The target is an ImmA/IrrE family metallo-endopeptidase from Eubacteriales: MKTLFKIYEELYKAGVKVYSYNLCDTPAVTIEANKQYAIFFNPNAIHSLADETCIAAHEAGHIMTGTTHKVNSPCEIVARHEEKASRWAIQHVVPHEEYIHALHNGICEVWDLAEYFCVTESFMRKAIHYYQMLEQNES

The starting design is a 72-residue minibinder: NEEYEEKVDELIEQAFIIAPILYVALKHASDDEKDKIIKKLEKLEEKLKKEVKKVNKEYGGDADVDLLFDFD

Folding the sequences together gives this model.
């Protein structure tokens, strides 16, 4: 709850416009025009607080890191943009210090961590992978 | 100029009616259909740019608007 509220507060402060659209099975789309951002959420594809938190954090990640792109951008540019956006989202929803603390308290299975942070298991797997890669590169 | 900025924002809002729908369609499209949808998005952006240029000429503005998207 506090994490999601904080994300929406950041979006509001940044002047981000928020819409509700039927986007089939796509949870959200972020569009930038004239250095202004709009998020189009699909309520029909958002099914839990954990789900909404992950979706909102990811779209906020694109906005806060400036990682939108042209529709025909090369795959390499898109991949770098997704990595930056994902990193922002992970650090804000699953902060590194809180992640380490959870591990020290015996919360170490994906399902258990996902419940602890109120995120989806898919998101938690991404966070775990990111922090494992970060530790390898700092060695 | 407040009126100028309002007119540019109105043009962007018009593009926002269809742009997210086309982008979602692109995500789910086959390879053959992807090219058609990309061209529709490029034409939407081109139309927006042309309309913004007309407003620029009328008001002495210099906005240059691109449509940029997240991925996933």

The binder's first helix lies against target strands carrying Y21, I31 and F40, and its second helix meets the target loop at K70, V71 and N72. A short binder strand, residues 68 to 71, pairs with the backbone of target T30, E32 and H69. All structures and changes in binding here come from computation, not experiment.

## Design 1: L67E

Binder loop residue L67 only grazes target I31, E32, A33, H69 and K70. Is L67E an improvement over the starting sequence?

No, it is predicted to be a large step backward. No reliable pose emerges, so contacts cannot explain the loss.

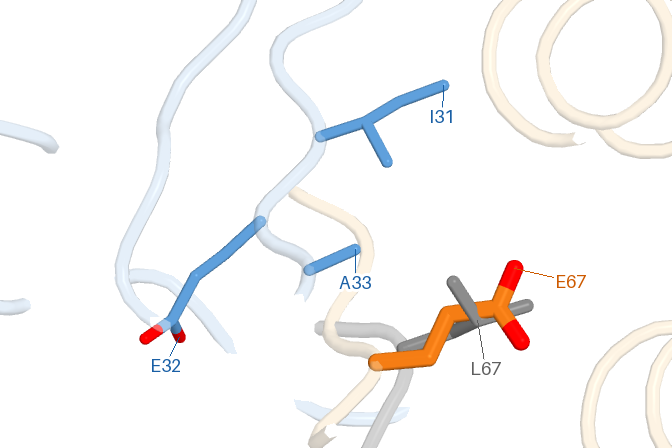
L67E beside target I31, E32 and A33, with the old side chain gray, the new one orange and target residues blue. Dashes in these pictures mark polar contacts in a single prediction; the text follows the consensus of the predictions, so the two can differ.

## Design 2: F69H

Binder strand residue F69 rests against target I31 and V71. Does the F69H variant hold on more tightly?

Seemingly not; its predicted grip loosens sharply. Histidine keeps the backbone pairing and target V71 but loses I31, and may be too polar for this greasy patch.

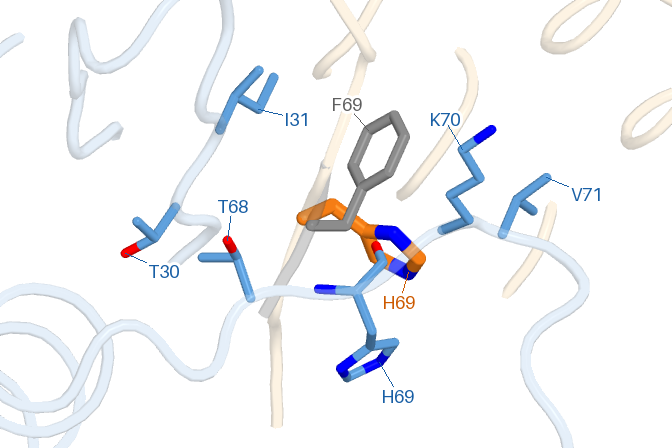
F69H near target I31, H69 and V71.

## Design 3: I38L+E45D+D66N

In the binder, second-helix I38 touches target V71, while helix residue E45 and loop residue D66 form salt bridges to target K70. Would one anticipate weaker binding from I38L+E45D+D66N?

Yes, much weaker binding is predicted. L38 keeps its contact, but neither the shorter D45 nor the neutral N66 holds a salt bridge, which probably drives the loss.

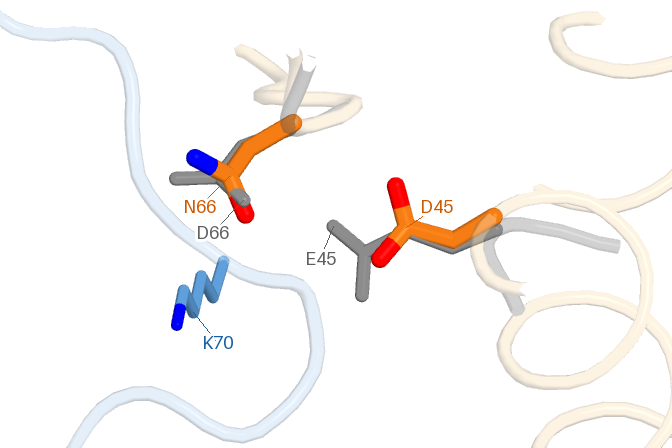
D66N and E45D around target K70.

## Design 4: I38L+A63S+L68Y

Binder I38 touches target V71, loop residue A63 brushes target N34, and strand residue L68 lies against target E32, T68, H69 and K70. Would you keep I38L+A63S+L68Y or drop it?

Either way; predicted binding hardly shifts, and the parent sequence stays. S63 has no lasting contact and L38 adds target N72. Tyrosine preserves leucine's contacts, suggesting room for a ring.

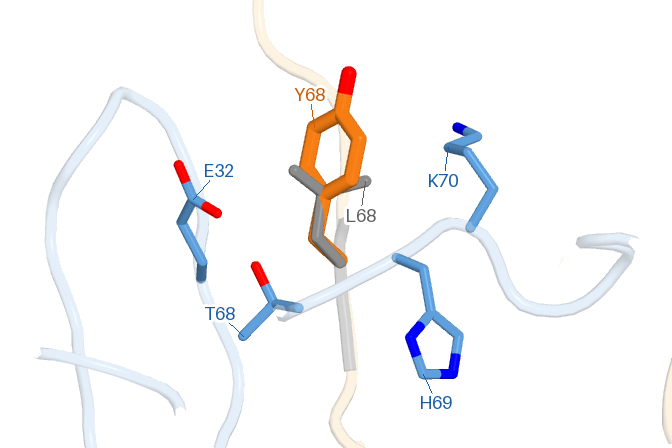
L68Y against target E32, T68, H69 and K70.

## Design 5: L26I+L68N+D70E

Binder L26, in the first helix, grazes target V71. On the strand, L68's partners include target E32 and K70, and D70 touches target V29, T30 and H62. Does L26I+L68N+D70E raise binding?

It doesn't; it lowers predicted binding. N68 hydrogen-bonds to target E32 but stops packing against it and K70. E70 bonds to target H62 but sits near E82 as well as E59. Lost packing and charge repulsion may both contribute.

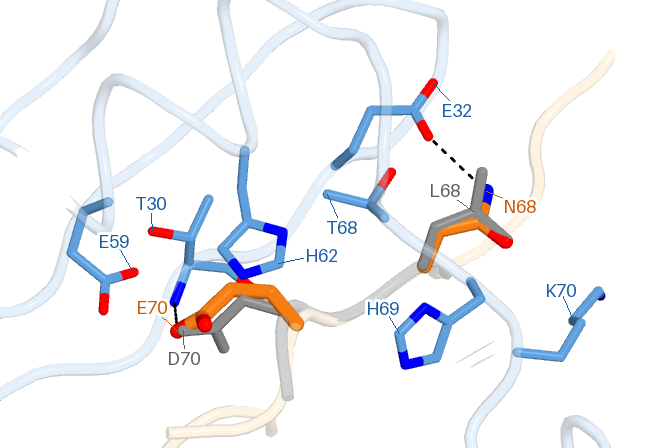
D70E and L68N among target T30, E32, E59, H62 and K70.

## Design 6: L68Q

Binder L68 spans target E32 and the target loop from T68 to K70. Is L68Q an improvement over the parent sequence?

No, it is a predicted step backward. Glutamine gains a hydrogen bond to target T68, which apparently cannot repay the lost packing against E32 and K70.

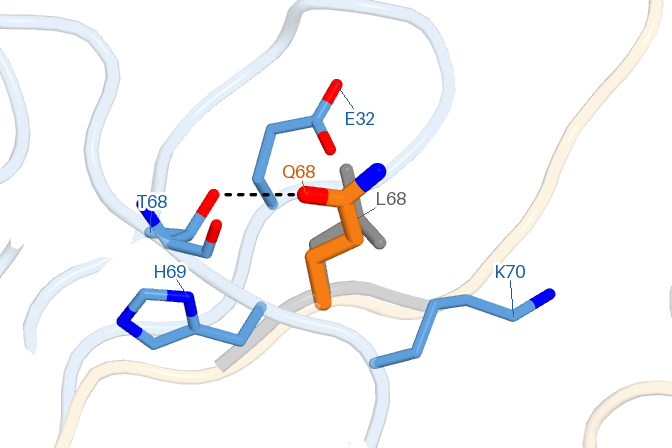
L68Q beside target E32, T68, H69 and K70.

## Design 7: F16Y+E45N+F69L

Binder F16, in the first helix, nestles among target I31, A33, A38 and F40. Binder E45 pairs with target K70, and F69 touches target I31 and V71. Does F16Y+E45N+F69L hold on more tightly?

Seemingly not; its computed grip is far looser. There is no dependable pose to inspect, and no single mutation can be blamed.

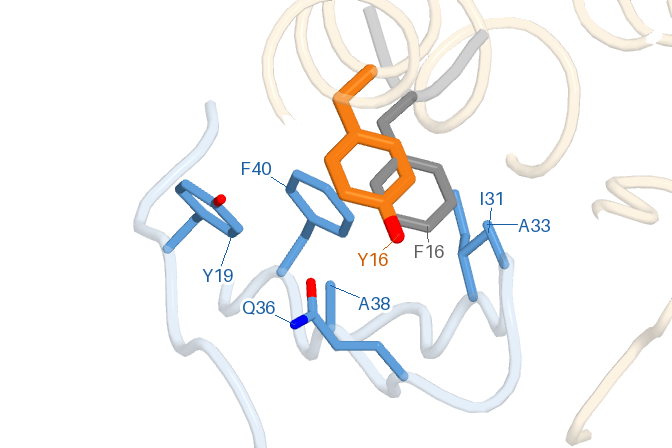
F16Y among target I31, A33, A38 and F40.

## Design 8: L68F

Binder L68 offers a nonpolar surface to target E32, T68, H69 and K70. Would one anticipate L68F to bind less well than the parent sequence?

No, comparable binding is predicted. Phenylalanine keeps these contacts and the backbone pairing, so it seems to do leucine's job. The parent sequence is retained.

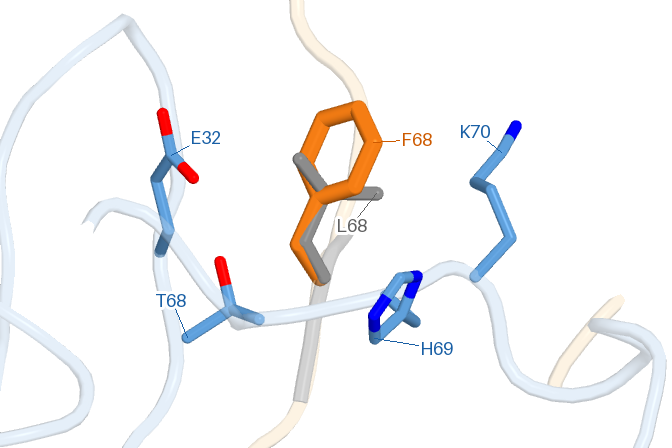
L68F against target E32, T68, H69 and K70.

## Design 9: I17V

Binder I17, in the first helix, only brushes target Y21. Would you keep I17V or drop it?

Either way; modelled binding stays about level, and I17 remains. Valine makes the same glancing contact, so the missing carbon probably matters little.

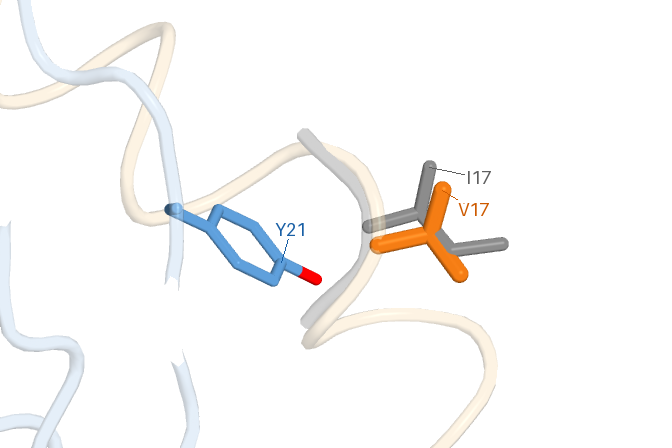
I17V beside target Y21.

## Design 10: L68N

Binder L68 pairs with the backbone of target E32 and leans on E32, T68, H69 and K70. Does L68N alone raise binding?

It doesn't; predicted binding falls. Asparagine hydrogen-bonds to target E32 and the K70 backbone but no longer packs against either. As with glutamine, the trade seems unfavorable.

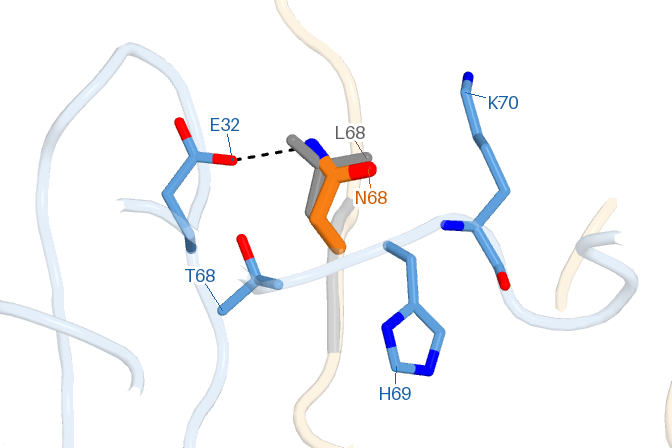
L68N near target E32, T68, H69 and K70.

## Design 11: P20L

Binder P20 sits in the first helix against target Y21, I31 and F40. Is P20L an improvement over the parent sequence?

Yes, a predicted improvement, and it is carried forward. Leucine keeps target Y21 and F40 and exchanges I31 for L23. It may fill this hydrophobic surface better, and removing proline may steady the helix.

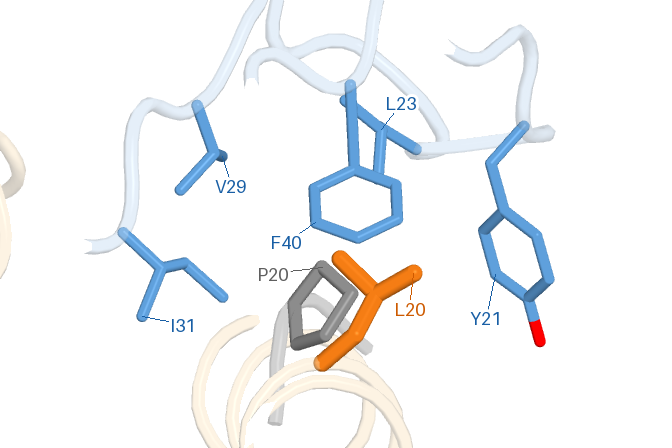
P20L among target Y21, L23, V29, I31 and F40.

## Design 12: D72S

The binder's terminal D72 lightly touches target V78. Does the D72S variant hold on more tightly?

Seemingly not; its modelled grip loosens. Serine only skims target T26, A28 and E59, while binder Y23 and V24 lose target T26 and Y21, respectively. The cost may be indirect, since local contacts explain little.

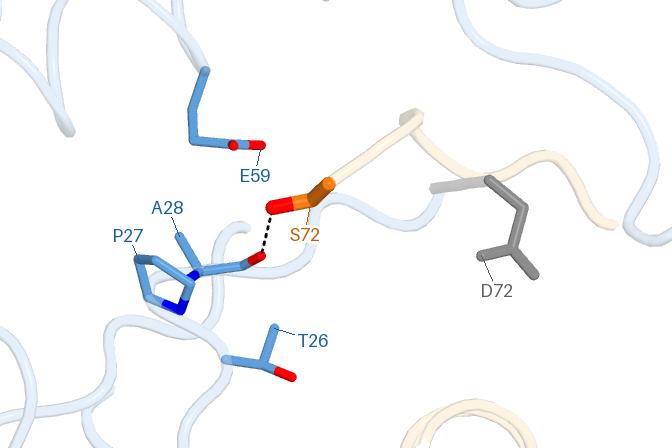
D72S near target T26, P27, A28 and E59, with the old binder laid onto the new pose.

## Design 13: E13K+L41N+L68K

On the binder's helices, E13 forms a salt bridge with target K17 and L41 touches target V71. Binder L68 packs against target K70 and its neighbors. Would one anticipate weaker binding from E13K+L41N+L68K?

Yes, far weaker binding is expected. The salt bridge disappears, N41 scarcely reaches target V71, and K68 loses target K70. Placing lysines near target lysines plausibly hurts, though the effects cannot be separated.

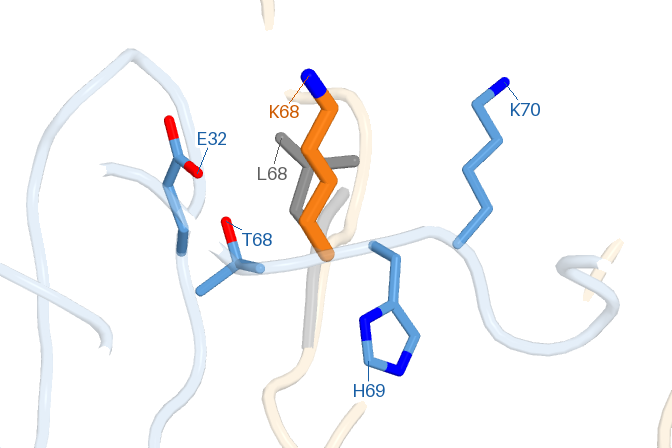
L68K beside target E32, T68, H69 and K70.

## Design 14: D9S+F69Y+F71I

Binder D9, in the first helix, hydrogen-bonds to target Q36. On the strand, F69 touches target I31 and V71, while F71 meets target H69 and V71. Would you keep D9S+F69Y+F71I or drop it?

Keep it; predicted binding improves, and all three mutations join the parent sequence. S9 adds a backbone hydrogen bond to target Q36, Y69 preserves the ring's contacts, and I71 packs against target H69, V71 and V78. Isoleucine's preference for strands may help, but this design isolates no mutation.

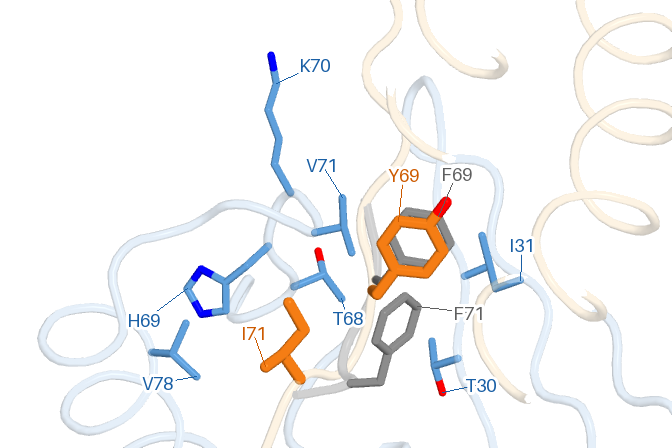
F69Y and F71I near target I31, H69, V71 and V78.

## Design 15: L68T

Binder L68 still rests on target E32, T68, H69 and K70. Does L68T raise binding?

It does, by a large predicted margin, and it enters the parent sequence. Threonine hydrogen-bonds to target E32 and T68 and, unlike asparagine or glutamine in the earlier parent, stays packed against K70. That combination, with a beta-branched shape suited to strands, probably explains the gain.

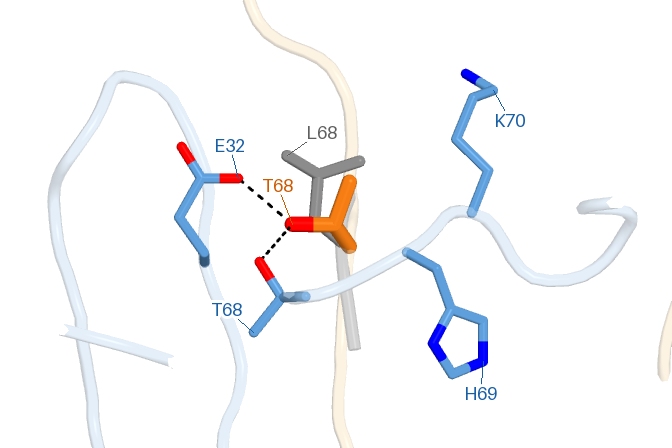
L68T against target E32, T68, H69 and K70.

## Design 16: L20A+I71F+D72N

Binder L20 covers target Y21, L23, V29 and F40. Binder I71 now touches target T26 and V29, and D72 meets target P27 and A28. Is L20A+I71F+D72N an improvement over the parent sequence?

No, it is computed to be a large step backward. Of those target partners, A20 keeps only F40, and F71 only T26. N72 stays paired with target A28 and trades P27 for H58. Lost hydrophobic packing is a likely cause.

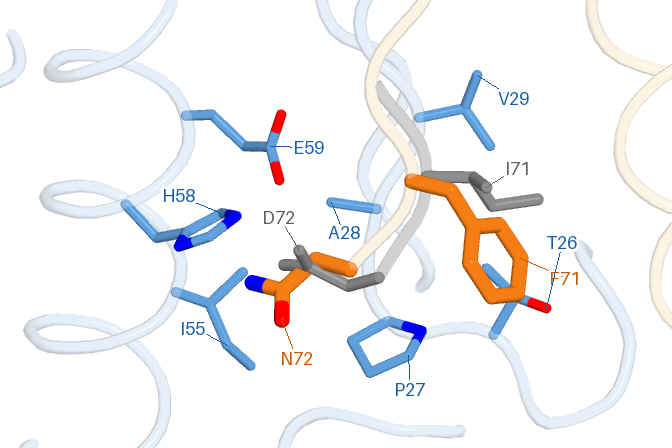
D72N and I71F near target T26, P27, A28, V29 and H58.

## Design 17: I71F

Binder I71 sits against target T26 and V29. Does the variant with I71F alone hold on more tightly?

Seemingly not; its predicted grip loosens greatly. The ring contacts target V71 instead, and binder K27 and H28 lose their hydrogen bonds to target T26 and D25. Isoleucine appears to seat the strand better in this parent sequence.

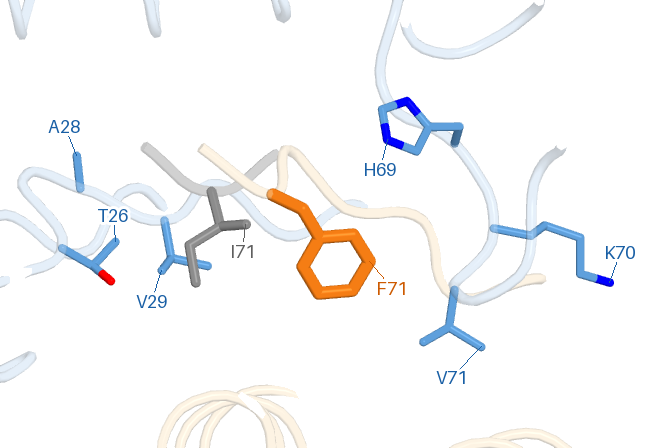
I71F among target T26, V29, H69 and V71.

## What this target wants

The best design overall is design 15, which carries D9S+P20L+L68T+F69Y+F71I and is predicted to bind far better than the start, with a confidently modelled interface: NEEYEEKVSELIEQAFIIALILYVALKHASDDEKDKIIKKLEKLEEKLKKEVKKVNKEYGGDADVDLTYDID

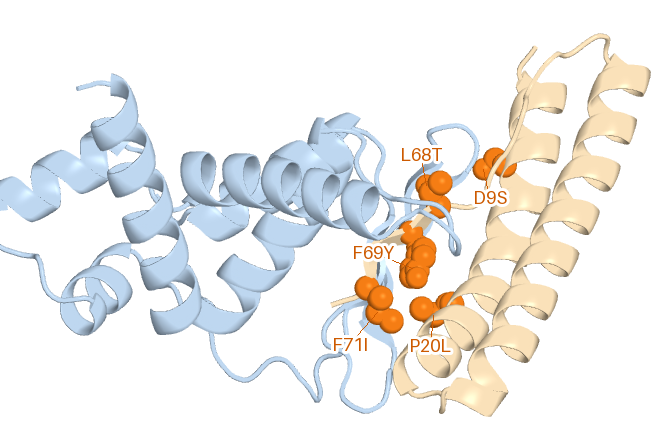
The final complex, with the target pale blue, the binder pale orange and side chains that differ from the start as orange spheres.

The predictions favor a binder strand paired with target T30, E32 and H69. Binder position 68 does best with threonine, which combines packing and hydrogen bonds, while leucine and aromatic rings are tolerated. Position 69 suits phenylalanine or tyrosine, and position 71 prefers isoleucine to phenylalanine.

Elsewhere, they favor leucine at binder position 20, alongside F16, against the target's hydrophobic strands. The best design also keeps nonpolar I38 and L41 against target V71, and acidic E13, E45 and D66 opposite target K17 and K70, though these were only changed in combinations.

In the binder, the predictions disfavor glutamate at 67, asparagine or glutamine at 68, histidine at 69 and serine at 72, along with combinations that break the salt bridges or shrink L20.